Researcher: What surface does the binder cover on this target, the ferrous iron transport protein A from unclassified Hymenobacter? The binder is a nanobody, whose three variable loops, CDR1 to CDR3, do most of the gripping. Here are both chains, numbered sequentially from their first residue.
Target sequence: MRRPTQRLLAELEVGERGTLAAVKDTSAPFLQYLDKVGLPLGATLNVLGRIEFDNSLEVCIDDERTVLLSAEVGRNLFTTEV
Starting binder sequence: QVQLVESGGGSVQAGGSLRLSCAASGKISDNALLGWFRQAPGKEREGVAALLSLDGSTYYADSVKGRFTVSLDNAKNTVYLQMNSLKPEDTALYYCAAYQVGTTRRSSGPSEYYWGQGTQVTVSA

The two are predicted to dock like this:
Amino acid sequence: MRRPTQRLLAELEVGERGTLAAVKDTSAPFLQYLDKVGLPLGATLNVLGRIEFDNSLEVCIDDERTVLLSAEVGRNLFTTEV
Amino acid sequence: QVQLVESGGGSVQAGGSLRLSCAASGKISDNALLGWFRQAPGKEREGVAALLSLDGSTYYADSVKGRFTVSLDNAKNTVYLQMNSLKPEDTALYYCAAYQVGTTRRSSGPSEYYWGQGTQVTVSA
């Protein structure tokens, strides 16, 4: 039996997709930030690009909306295979 | 589309300070990376500092950490670079840049970089 592979959003390559499965930082400010951005558990995340200078991630959420997330945010979001 | 105009460059002696300004002609998206890049003669353009408009997080090249501060004034639609403790190695043409992601899938345009014309900073020993 194979365990589901979990990867941080920041670890995905451009062109990879994942489902938001867990949040590493559970502090209220971070959770409020995720609500503001519209990043619920179960959302599909498609990595469209990475800005070379600061490693910010260009991410399309649920194939509907594209946002720019910091590398640090991407290190706080666990994803599983779609 | 956004046009970016830098100002505040000039000549200063080592140890001095300058503040660069970058005025944007349009509303800066809350979904943008705002940055400063520089290019010295004979060298490649390098990133200096960036600010992510969505959450205000900042990033600095190791060579400027602790000396430079990037900030955004949303009311004035202006990005600043405060440069302290300047060194001759900081001499370069400084460019303001904005990377804006496209709109939603239904009305999307491509994500794009917008660049200013640059402002010269010269630091004498």
């Amino acid at each position: 039996m194979r365990r589901p592979t979990q990867r941080l959003l920041a670890e995905l390559e451009v062109g990879e997709r994942g489902t938001l499965a867990a949040v590493k930082d559970t502090s209220a400010p971070f959770l409020q930030y995720l609500d503001k951005v519209g990043l619920p558990l179960g959302a599909t995340l498609n990595v469209l690009g990475r800005i070379e200078f600061d490693n910010s991630l260009e991410v399309c959420i649920d194939d509907e909306r594209t946002v720019l997330l910091s590398a640090e945010v991407g290190r706080n979001l666990f994803t599983t295979e779609v | 589309q956004v046009q970016l105009v830098e100002s505040g460059g000039g000549s200063v002696q080592a140890g001095g300070s300058l503040r660069l300004s970058c005025a944007a002609s349009g509303k800066i998206s809350d979904n943008a990376l705002l940055g400063w890049f520089r290019q010295a003669p004979g060298k490649e353009r390098e990133g200096v500092a960036a600010l992510l408009s969505l959450d205000g997080s900042t990033y600095y090249a190791d060579s400027v950490k602790g000396r430079f501060t990037v900030s955004l004034d949303n009311a004035k639609n202006t990005v600043y670079l405060q440069m302290n403790s300047l060194k001759p190695e900081d001499t370069a043409l400084y460019y303001c840049a904005a990377y804006q992601v496209g709109t939603t899938r239904r009305s999307s345009g491509p994500s794009e970089y917008y660049w200013g014309q640059g402002t010269q900073v010269t630091v004498s020993a």

Modeller: It covers a mostly apolar sheet surface with acidic residues beside it. The target's Ile51, Val67 and Leu68 lie on strands, its Phe53 and Asp54 on a neighbouring loop, and its Tyr33 on a helix. Glu58, Asp63 and Glu64 supply negative charge. In the starting pose, the binder's Asn31 and Leu33 (CDR1), Ala50, Leu52 and Tyr59 (CDR2), and Tyr99 and Val101 (CDR3) all make contact. Structures and outcomes alike are a prediction model's output, and no experiment has tested them.

Researcher: Take the first candidate, Tyr99Phe in CDR3. The binder's Tyr99 packs against the target's Ile51 and Leu68 and hydrogen-bonds to Glu58. Does this variant show enhanced affinity over the parent sequence?

Modeller: No, the predicted affinity is comparable, so the parent sequence stays as it is. Phe99 still packs on Ile51 and Glu58 but has no hydroxyl for the hydrogen bond. Binder Arg105 now forms a salt bridge with Glu58, which may offset that loss.

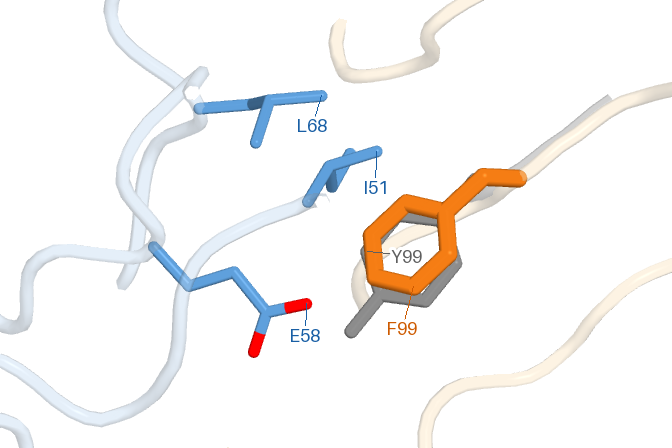
Close-up of Tyr99Phe, with the old side chain gray, the new one orange, and the target's Ile51, Glu58 and Leu68 blue. Throughout, dashed lines are the polar contacts of just the one model drawn; the discussion ignores those that don't recur across predictions.

Researcher: Next is Tyr113Ser, near the end of CDR3. Tyr113 only grazes the target's Ile51. For binding, is this an upgrade or a downgrade?

Modeller: Neither; the model predicts a sideways move, and the parent sequence is unchanged. Ser113 has no steady contact with the target. The tyrosine was contributing little here, so there was probably little to lose.

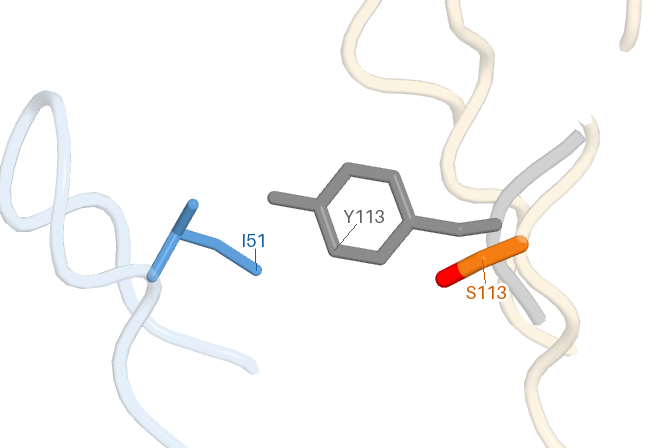
Close-up of Tyr113Ser beside the target's Ile51.

Researcher: Now two CDR2 substitutions together, Ser57Gln and Tyr59Trp. Ser57 lightly touches the target's Ser70, while Tyr59 packs on Phe53 and Asp54. How do they rate as a modification?

Modeller: Harmful, most likely: predicted binding is worse, and neither is kept. Gln57 makes only glancing contacts with Ser70, Glu72 and Val73, and Trp59 still packs on Phe53 and Asp54. The contacts don't explain the drop, and the pair can't be separated.

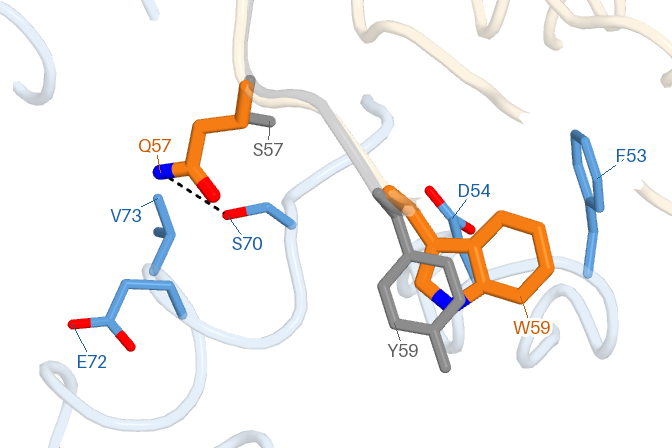
Close-up of Ser57Gln and Tyr59Trp with the target's Phe53, Asp54, Ser70, Glu72 and Val73.

Researcher: What about Gly102Leu in CDR3? Gly102 merely brushes the target's Thr66. Does the variant show enhanced affinity?

Modeller: Yes, enhanced, by the model's prediction. Leu102 joins the parent sequence, although it touches Thr66 no more firmly than glycine did. Elsewhere, binder Thr103 gains a backbone-to-backbone hydrogen bond with Thr66, and Arg105 gains a salt bridge with Glu58 and a hydrogen bond from its own backbone to Thr66. Tyr99Phe brought the same gains without a better prediction, so they don't fully explain this one.

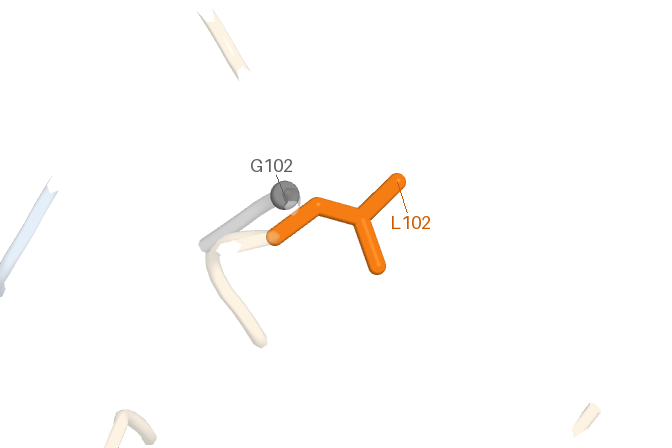
Close-up of Gly102Leu, with no target residue close enough to be drawn.

Researcher: The following candidate pairs Leu52Ile in CDR2 with Arg105Gly in CDR3. Leu52 packs on the target's Leu68, Leu69 and Ser70, and Arg105 has the Glu58 salt bridge and the backbone hydrogen bond to Thr66. Upgrade or downgrade?

Modeller: A downgrade, and a large one in the predictions; both substitutions are dropped. Ile52 keeps only Ser70. Gly105 has no side chain to pair with Glu58, though its backbone now bonds with the backbones of Glu64 and Arg65. Lost apolar contact and lost charge pairing could each contribute, but this candidate can't apportion the blame.

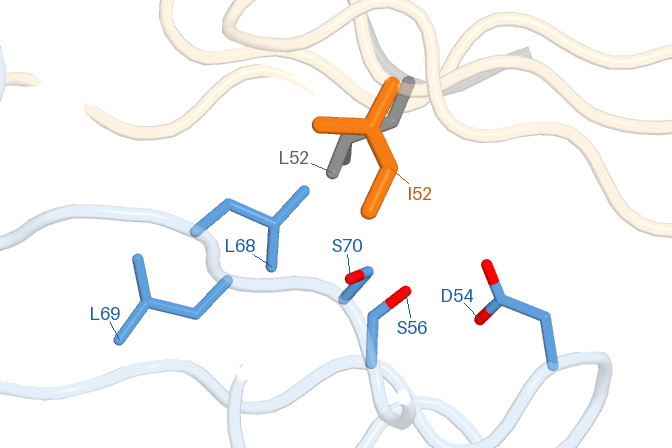
Close-up of Leu52Ile with the target's Asp54, Ser56, Leu68, Leu69 and Ser70.

Researcher: Consider Arg106Lys in CDR3. The arginine packs on the target's Asp63 and Glu64, and its side chain hydrogen-bonds to their backbones. How does the lysine rate?

Modeller: Neutral, most likely, with predicted binding about level, so Arg106 stays. Lys106 keeps the packing on Asp63 and Glu64 but loses the hydrogen bonds. Continued contact there may be enough.

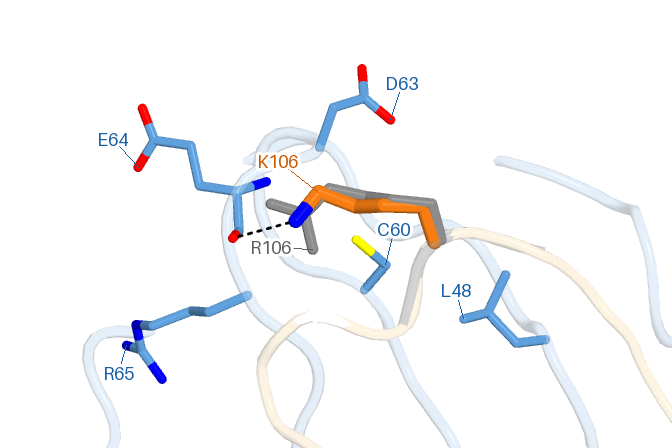
Close-up of Arg106Lys with the target's Leu48, Cys60, Asp63, Glu64 and Arg65.

Researcher: Three CDR3 substitutions come together next: Tyr99Arg, Ser111Val and Tyr113Phe. Tyr99 packs on the target's Ile51 and Glu58 and hydrogen-bonds to Glu58; Ser111 grazes Glu58, and Tyr113 grazes Ile51. Does the combination show enhanced affinity?

Modeller: Yes, the prediction is enhanced, and all three enter the parent sequence. Arg99 packs on Ile51 and forms a salt bridge with Glu58, while Val111 and Phe113 both pack on Ile51. An added positive charge facing an acid, plus more apolar contact, plausibly suits this patch. Credit belongs to the trio, since none was tested alone.

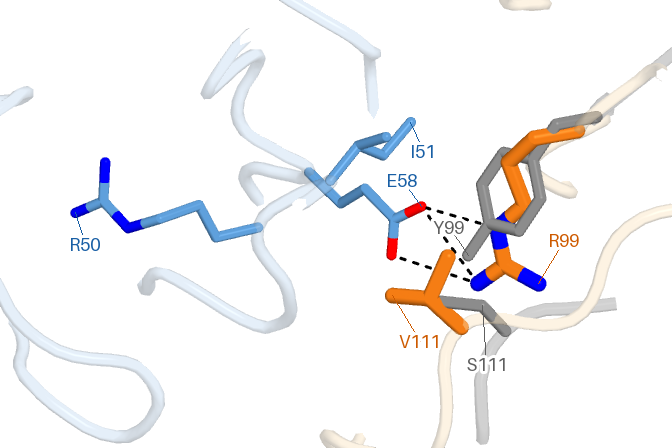
Close-up of Tyr99Arg and Ser111Val with the target's Arg50, Ile51 and Glu58.

Researcher: In CDR1, the candidate is Asn31Trp. Asn31 packs on the target's Val67, and its side chain hydrogen-bonds to the backbones of Thr66 and Leu68. Upgrade or downgrade?

Modeller: A downgrade, with predicted binding far worse; Asn31 stays. Trp31 packs on Val37 and Val67, but both hydrogen bonds are gone. The added aromatic surface apparently doesn't repay the loss of those polar contacts along the strand.

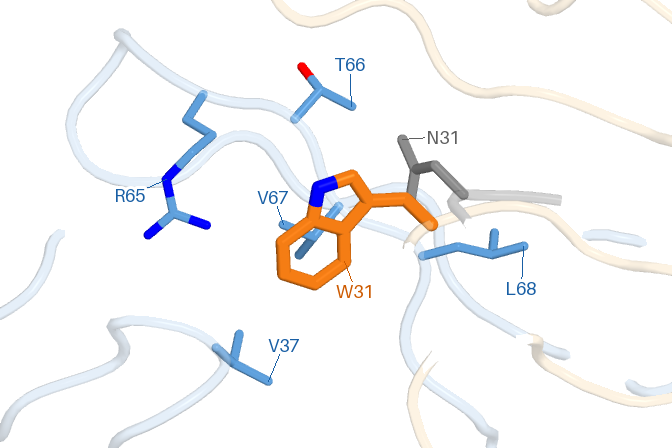
Close-up of Asn31Trp with the target's Val37, Arg65, Thr66, Val67 and Leu68.

Researcher: Back to position 113 in CDR3, now Phe113Glu. The phenylalanine packs on the target's Ile51. How does the substitution rate?

Modeller: Harmful, most likely, and severely so in the predictions; Phe113 remains. Glu113 makes no steady contact with the target. Asn31 also loses its hydrogen bond to the Thr66 backbone, and Thr103 and Arg105 lose hydrogen bonds too. A charged side chain is probably a poor replacement for an aromatic one beside apolar Ile51.

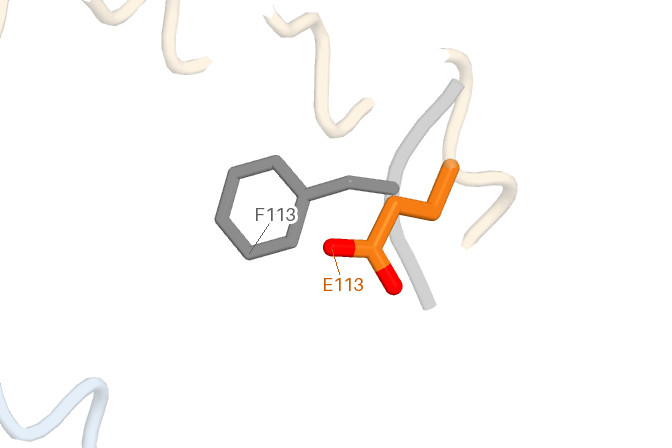
Close-up of Phe113Glu, the old binder laid onto the new pose, with no target residue close enough to be drawn.

Researcher: The next candidate combines Leu33Phe in CDR1 with Ser57Thr in CDR2. The binder's Leu33 packs on the target's Ile51 and Asp54, and Ser57 barely reaches Ser70. Is affinity enhanced over the parent sequence?

Modeller: Yes, predicted affinity is enhanced, and both substitutions are carried forward. Phe33 keeps Ile51 and Asp54 and adds Phe53, while Thr57 now packs on Ser70. Binder Asp55 also hydrogen-bonds to the target's Tyr33. The larger aromatic ring may fill the apolar patch better, but the two changes share the credit.

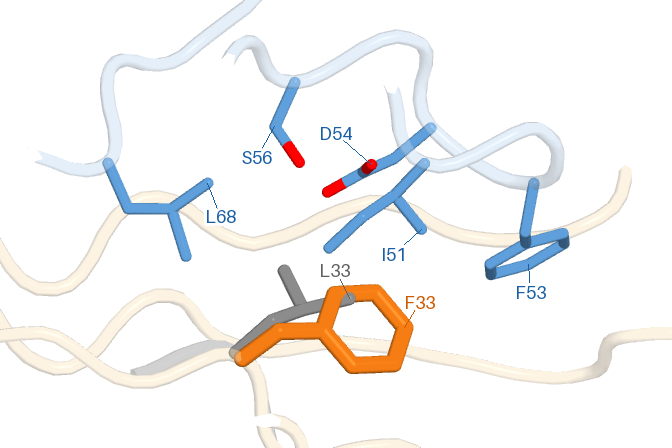
Close-up of Leu33Phe with the target's Ile51, Phe53, Asp54, Ser56 and Leu68.

Researcher: What of Arg105Ser in CDR3? Arg105 now packs on the target's Leu48 and Thr66, forms a salt bridge with Glu58, and hydrogen-bonds to the Leu48 backbone through its side chain and to Thr66 through its own backbone. Upgrade or downgrade?

Modeller: Neither; the predicted result is a sideways move, and Arg105 stays. Ser105 retains only the backbone hydrogen bond to Thr66. Arg99 also pairs with Glu58, which may make the second arginine less necessary.

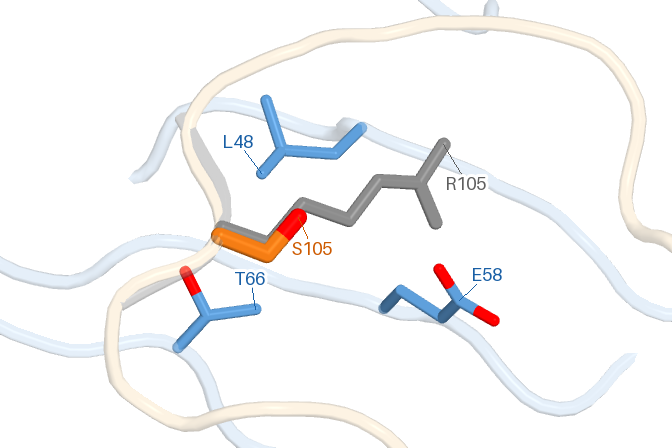
Close-up of Arg105Ser with the target's Leu48, Glu58 and Thr66.

Researcher: Now Phe33Gln in CDR1. The binder's Phe33 packs on the target's Ile51, Phe53 and Asp54. How does glutamine rate?

Modeller: Harmful, most likely, with a large predicted loss, so Phe33 is kept. Gln33 packs on Ile51 and hydrogen-bonds to Asp54 but no longer packs on Phe53. The binder's framework residue Phe37 loses Phe53 as well. A polar side chain seems ill suited to this largely apolar spot, even with a hydrogen bond in return.

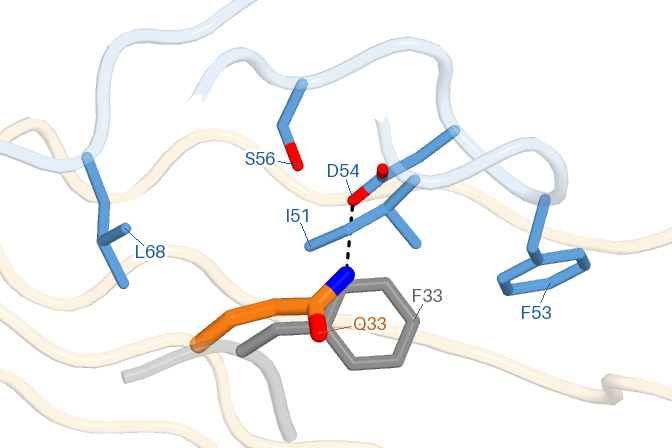
Close-up of Phe33Gln with the target's Ile51, Phe53, Asp54, Ser56 and Leu68.

Researcher: In CDR2, consider Leu54Phe. Leu54 sits at the edge, lightly touching the target's Tyr33, Val37, Leu68 and Leu69. Does the variant show enhanced affinity?

Modeller: No, it is predicted to be comparable, and Leu54 stays. Phe54 packs more firmly on Tyr33, Lys36 and Val37. Extra contact at this edge apparently adds little.

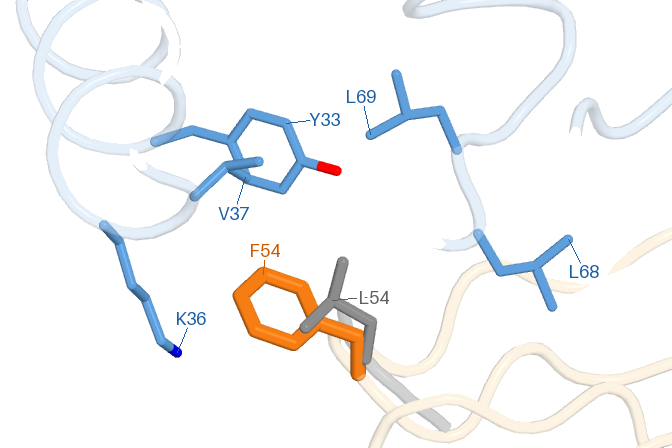
Close-up of Leu54Phe with the target's Tyr33, Lys36, Val37, Leu68 and Leu69.

Researcher: Phe33Leu comes next, paired with Gly109Arg in CDR3. Phe33 has its contacts with the target's Ile51, Phe53 and Asp54; Gly109 shares a backbone-to-backbone hydrogen bond with Leu48. Upgrade or downgrade?

Modeller: A downgrade, far below the parent sequence in predicted binding; neither is adopted. Leu33 loses Phe53, and Arg109 only skims Leu48, without the backbone bond. Asn31's hydrogen bond to the Thr66 backbone also disappears. Arginine's bulk may disturb the close backbone pairing, but the pair isn't resolved.

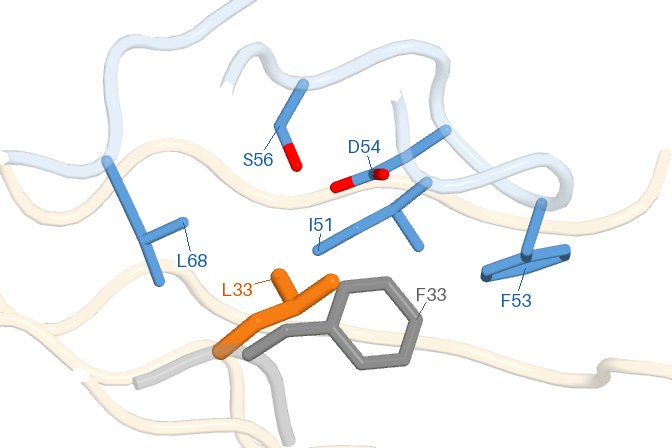
Close-up of Phe33Leu with the target's Ile51, Phe53, Asp54, Ser56 and Leu68.

Researcher: What about Ala50Leu in CDR2? The small alanine packs on the target's Phe53. How does it rate?

Modeller: Harmful, most likely, and by a wide predicted margin; Ala50 stays. Leu50 packs on Phe53 and Asp54, but the binder's Phe33 loses both and shifts to Ser56 and Leu68. The larger side chain probably crowds Phe33 out of its favoured place.

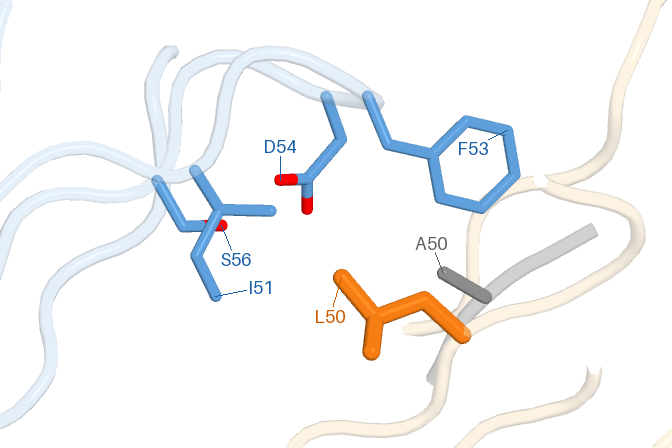
Close-up of Ala50Leu with the target's Ile51, Phe53, Asp54 and Ser56.

Researcher: Another combination: Phe33Leu in CDR1 with Ser107Pro and Phe113Tyr in CDR3. Phe33 packs as before, Ser107 grazes the target's Leu48, and Phe113 packs on Ile51. Is affinity enhanced?

Modeller: No, it is predicted to be strongly diminished, and all three are left out. Leu33 loses Phe53, Pro107 makes only slight contact with Asp63 and Glu64, and Tyr113 has no steady contact. Thr103 loses its backbone bond with Thr66 as well. Reduced apolar contact is a plausible contributor, but the three effects can't be untangled.

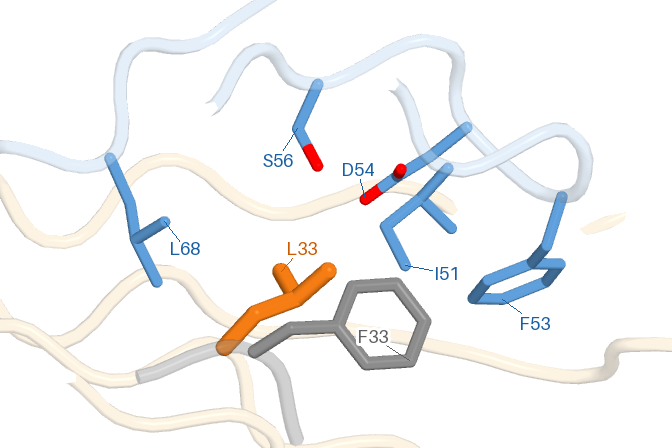
Close-up of Phe33Leu, from the candidate also carrying Ser107Pro and Phe113Tyr, with the target's Ile51, Phe53, Asp54, Ser56 and Leu68.

Researcher: Consider Tyr59Phe in CDR2 with Val101Thr in CDR3. Tyr59 packs on the target's Phe53 and Asp54, and Val101 on Glu58 and Leu68. Upgrade or downgrade?

Modeller: Neither; predicted binding is about the same, and the parent sequence keeps Tyr59 and Val101. Phe59 retains both contacts. Thr101 gives up Leu68 but hydrogen-bonds to Glu58, a trade that may roughly balance.

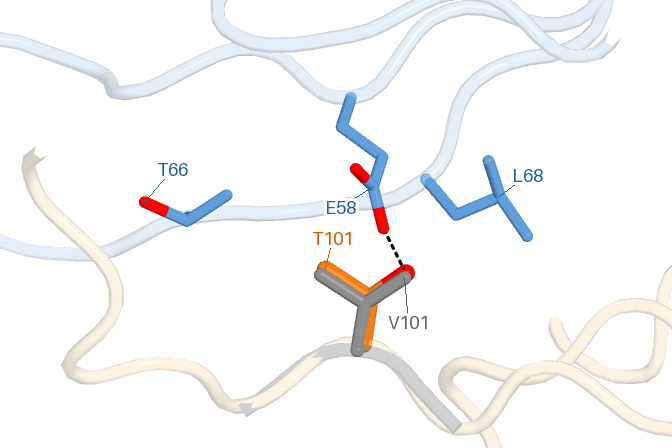
Close-up of Val101Thr with the target's Glu58, Thr66 and Leu68.

Researcher: And Arg106Leu with Ser107Arg, both in CDR3? Arg106 packs on the target's Cys60, Asp63 and Glu64 and hydrogen-bonds to the backbones of the two acids; Ser107 barely meets Leu48. How do they rate?

Modeller: Neutral, most likely, with no clear predicted change, so neither is adopted. Leu106 packs only on Glu64, and Arg107 still just grazes Leu48. Several nearby contacts vanish too, including Gly109's backbone bond with Leu48. The contacts alone would suggest a loss, so they don't explain the level result.

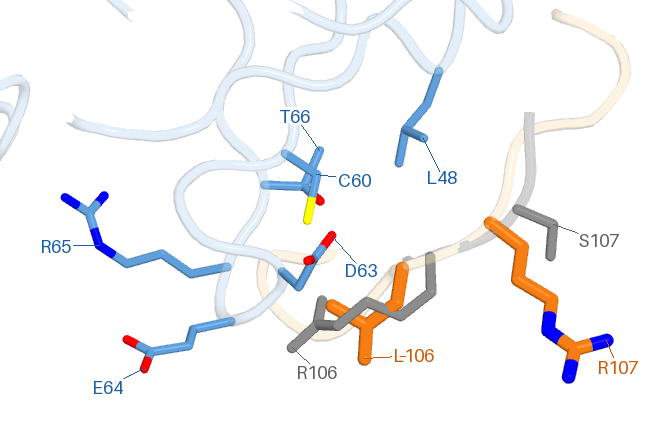
Close-up of Arg106Leu and Ser107Arg with the target's Leu48, Cys60, Asp63, Glu64, Arg65 and Thr66.

Researcher: Now Asn31Arg in CDR1 with Ala50Thr and Leu52Arg in CDR2. Asn31 holds the backbones of the target's Thr66 and Leu68 and packs on Val67; Ala50 packs on Phe53; Leu52 packs on Ser56, Leu68 and Ser70. Does this variant show enhanced affinity?

Modeller: No, predicted affinity is far lower, and the parent sequence stands. The model can't place this variant reliably on the target, so there are no new contacts to interpret. Putting charge where Leu52 meets an apolar surface may hurt, but the three changes can't be told apart.

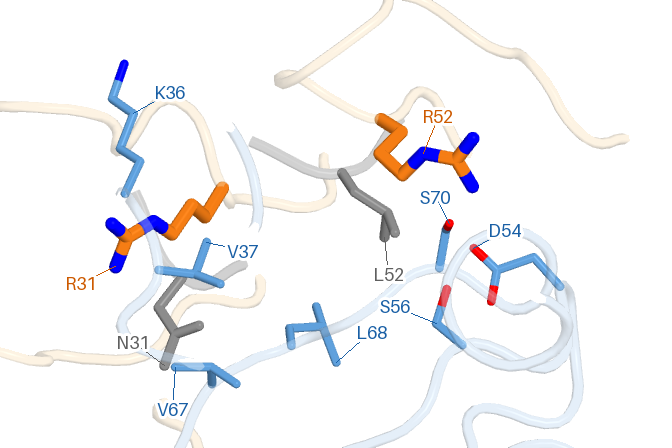
Close-up of Asn31Arg and Leu52Arg with the target's Lys36, Val37, Asp54, Ser56, Val67, Leu68 and Ser70.

Researcher: Which design is best overall, then?

Modeller: The parent sequence carrying Leu33Phe, Ser57Thr, Tyr99Arg, Gly102Leu, Ser111Val and Tyr113Phe. It is predicted to bind far better than the starting design, with a confidently modelled interface.
Best design sequence: QVQLVESGGGSVQAGGSLRLSCAASGKISDNAFLGWFRQAPGKEREGVAALLSLDGTTYYADSVKGRFTVSLDNAKNTVYLQMNSLKPEDTALYYCAARQVLTTRRSSGPVEFYWGQGTQVTVSA

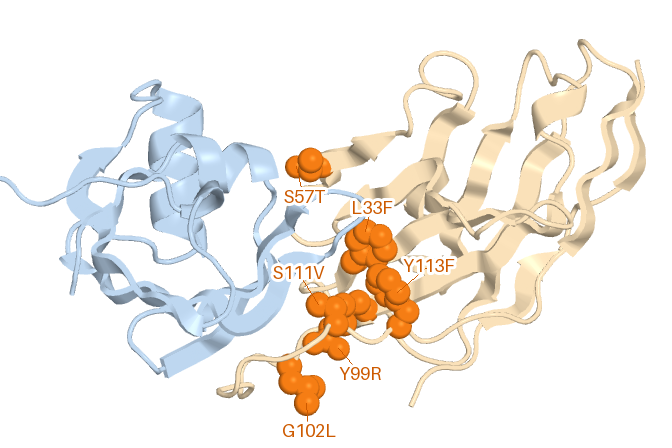
The whole final complex, target pale blue and binder pale orange, with the side chains that differ from the start as orange spheres.

Researcher: What does this target want from a binder?

Modeller: The predictions favor an apolar centre with well-placed polar contacts around it. At binder position 33, they favor phenylalanine against the target's Ile51 and Phe53, and disfavor glutamine. Its gain over leucine arrived with Thr57, so its own share is uncertain. Position 50 should stay small: leucine there is costly. Position 59 appears to accept tyrosine or phenylalanine, while tryptophan was tried only in a losing pair.

Asn31 is worth keeping for its side-chain hydrogen bonds to the target's strand; tryptophan loses them and fares far worse. Leu52 is also best kept, though its replacements were never tested alone.

In CDR3, Arg99 facing Glu58, with Val111 and Phe113 on Ile51, is favored as a set. Glutamate at 113 is to be avoided. Leu102 helps for reasons the contacts leave open. Gly109 offers a backbone bond to Leu48, and arginine there is a risk, though not an isolated one.

Other positions are more forgiving. Arg105 can become serine in the improved design, Arg106 can become lysine, and Leu54 can become phenylalanine, all with little predicted change. More contact is therefore not automatically better: what the predictions favor is apolar side chains on the apolar patch, positive charge facing Glu58, and an undisturbed hydrogen-bonding edge.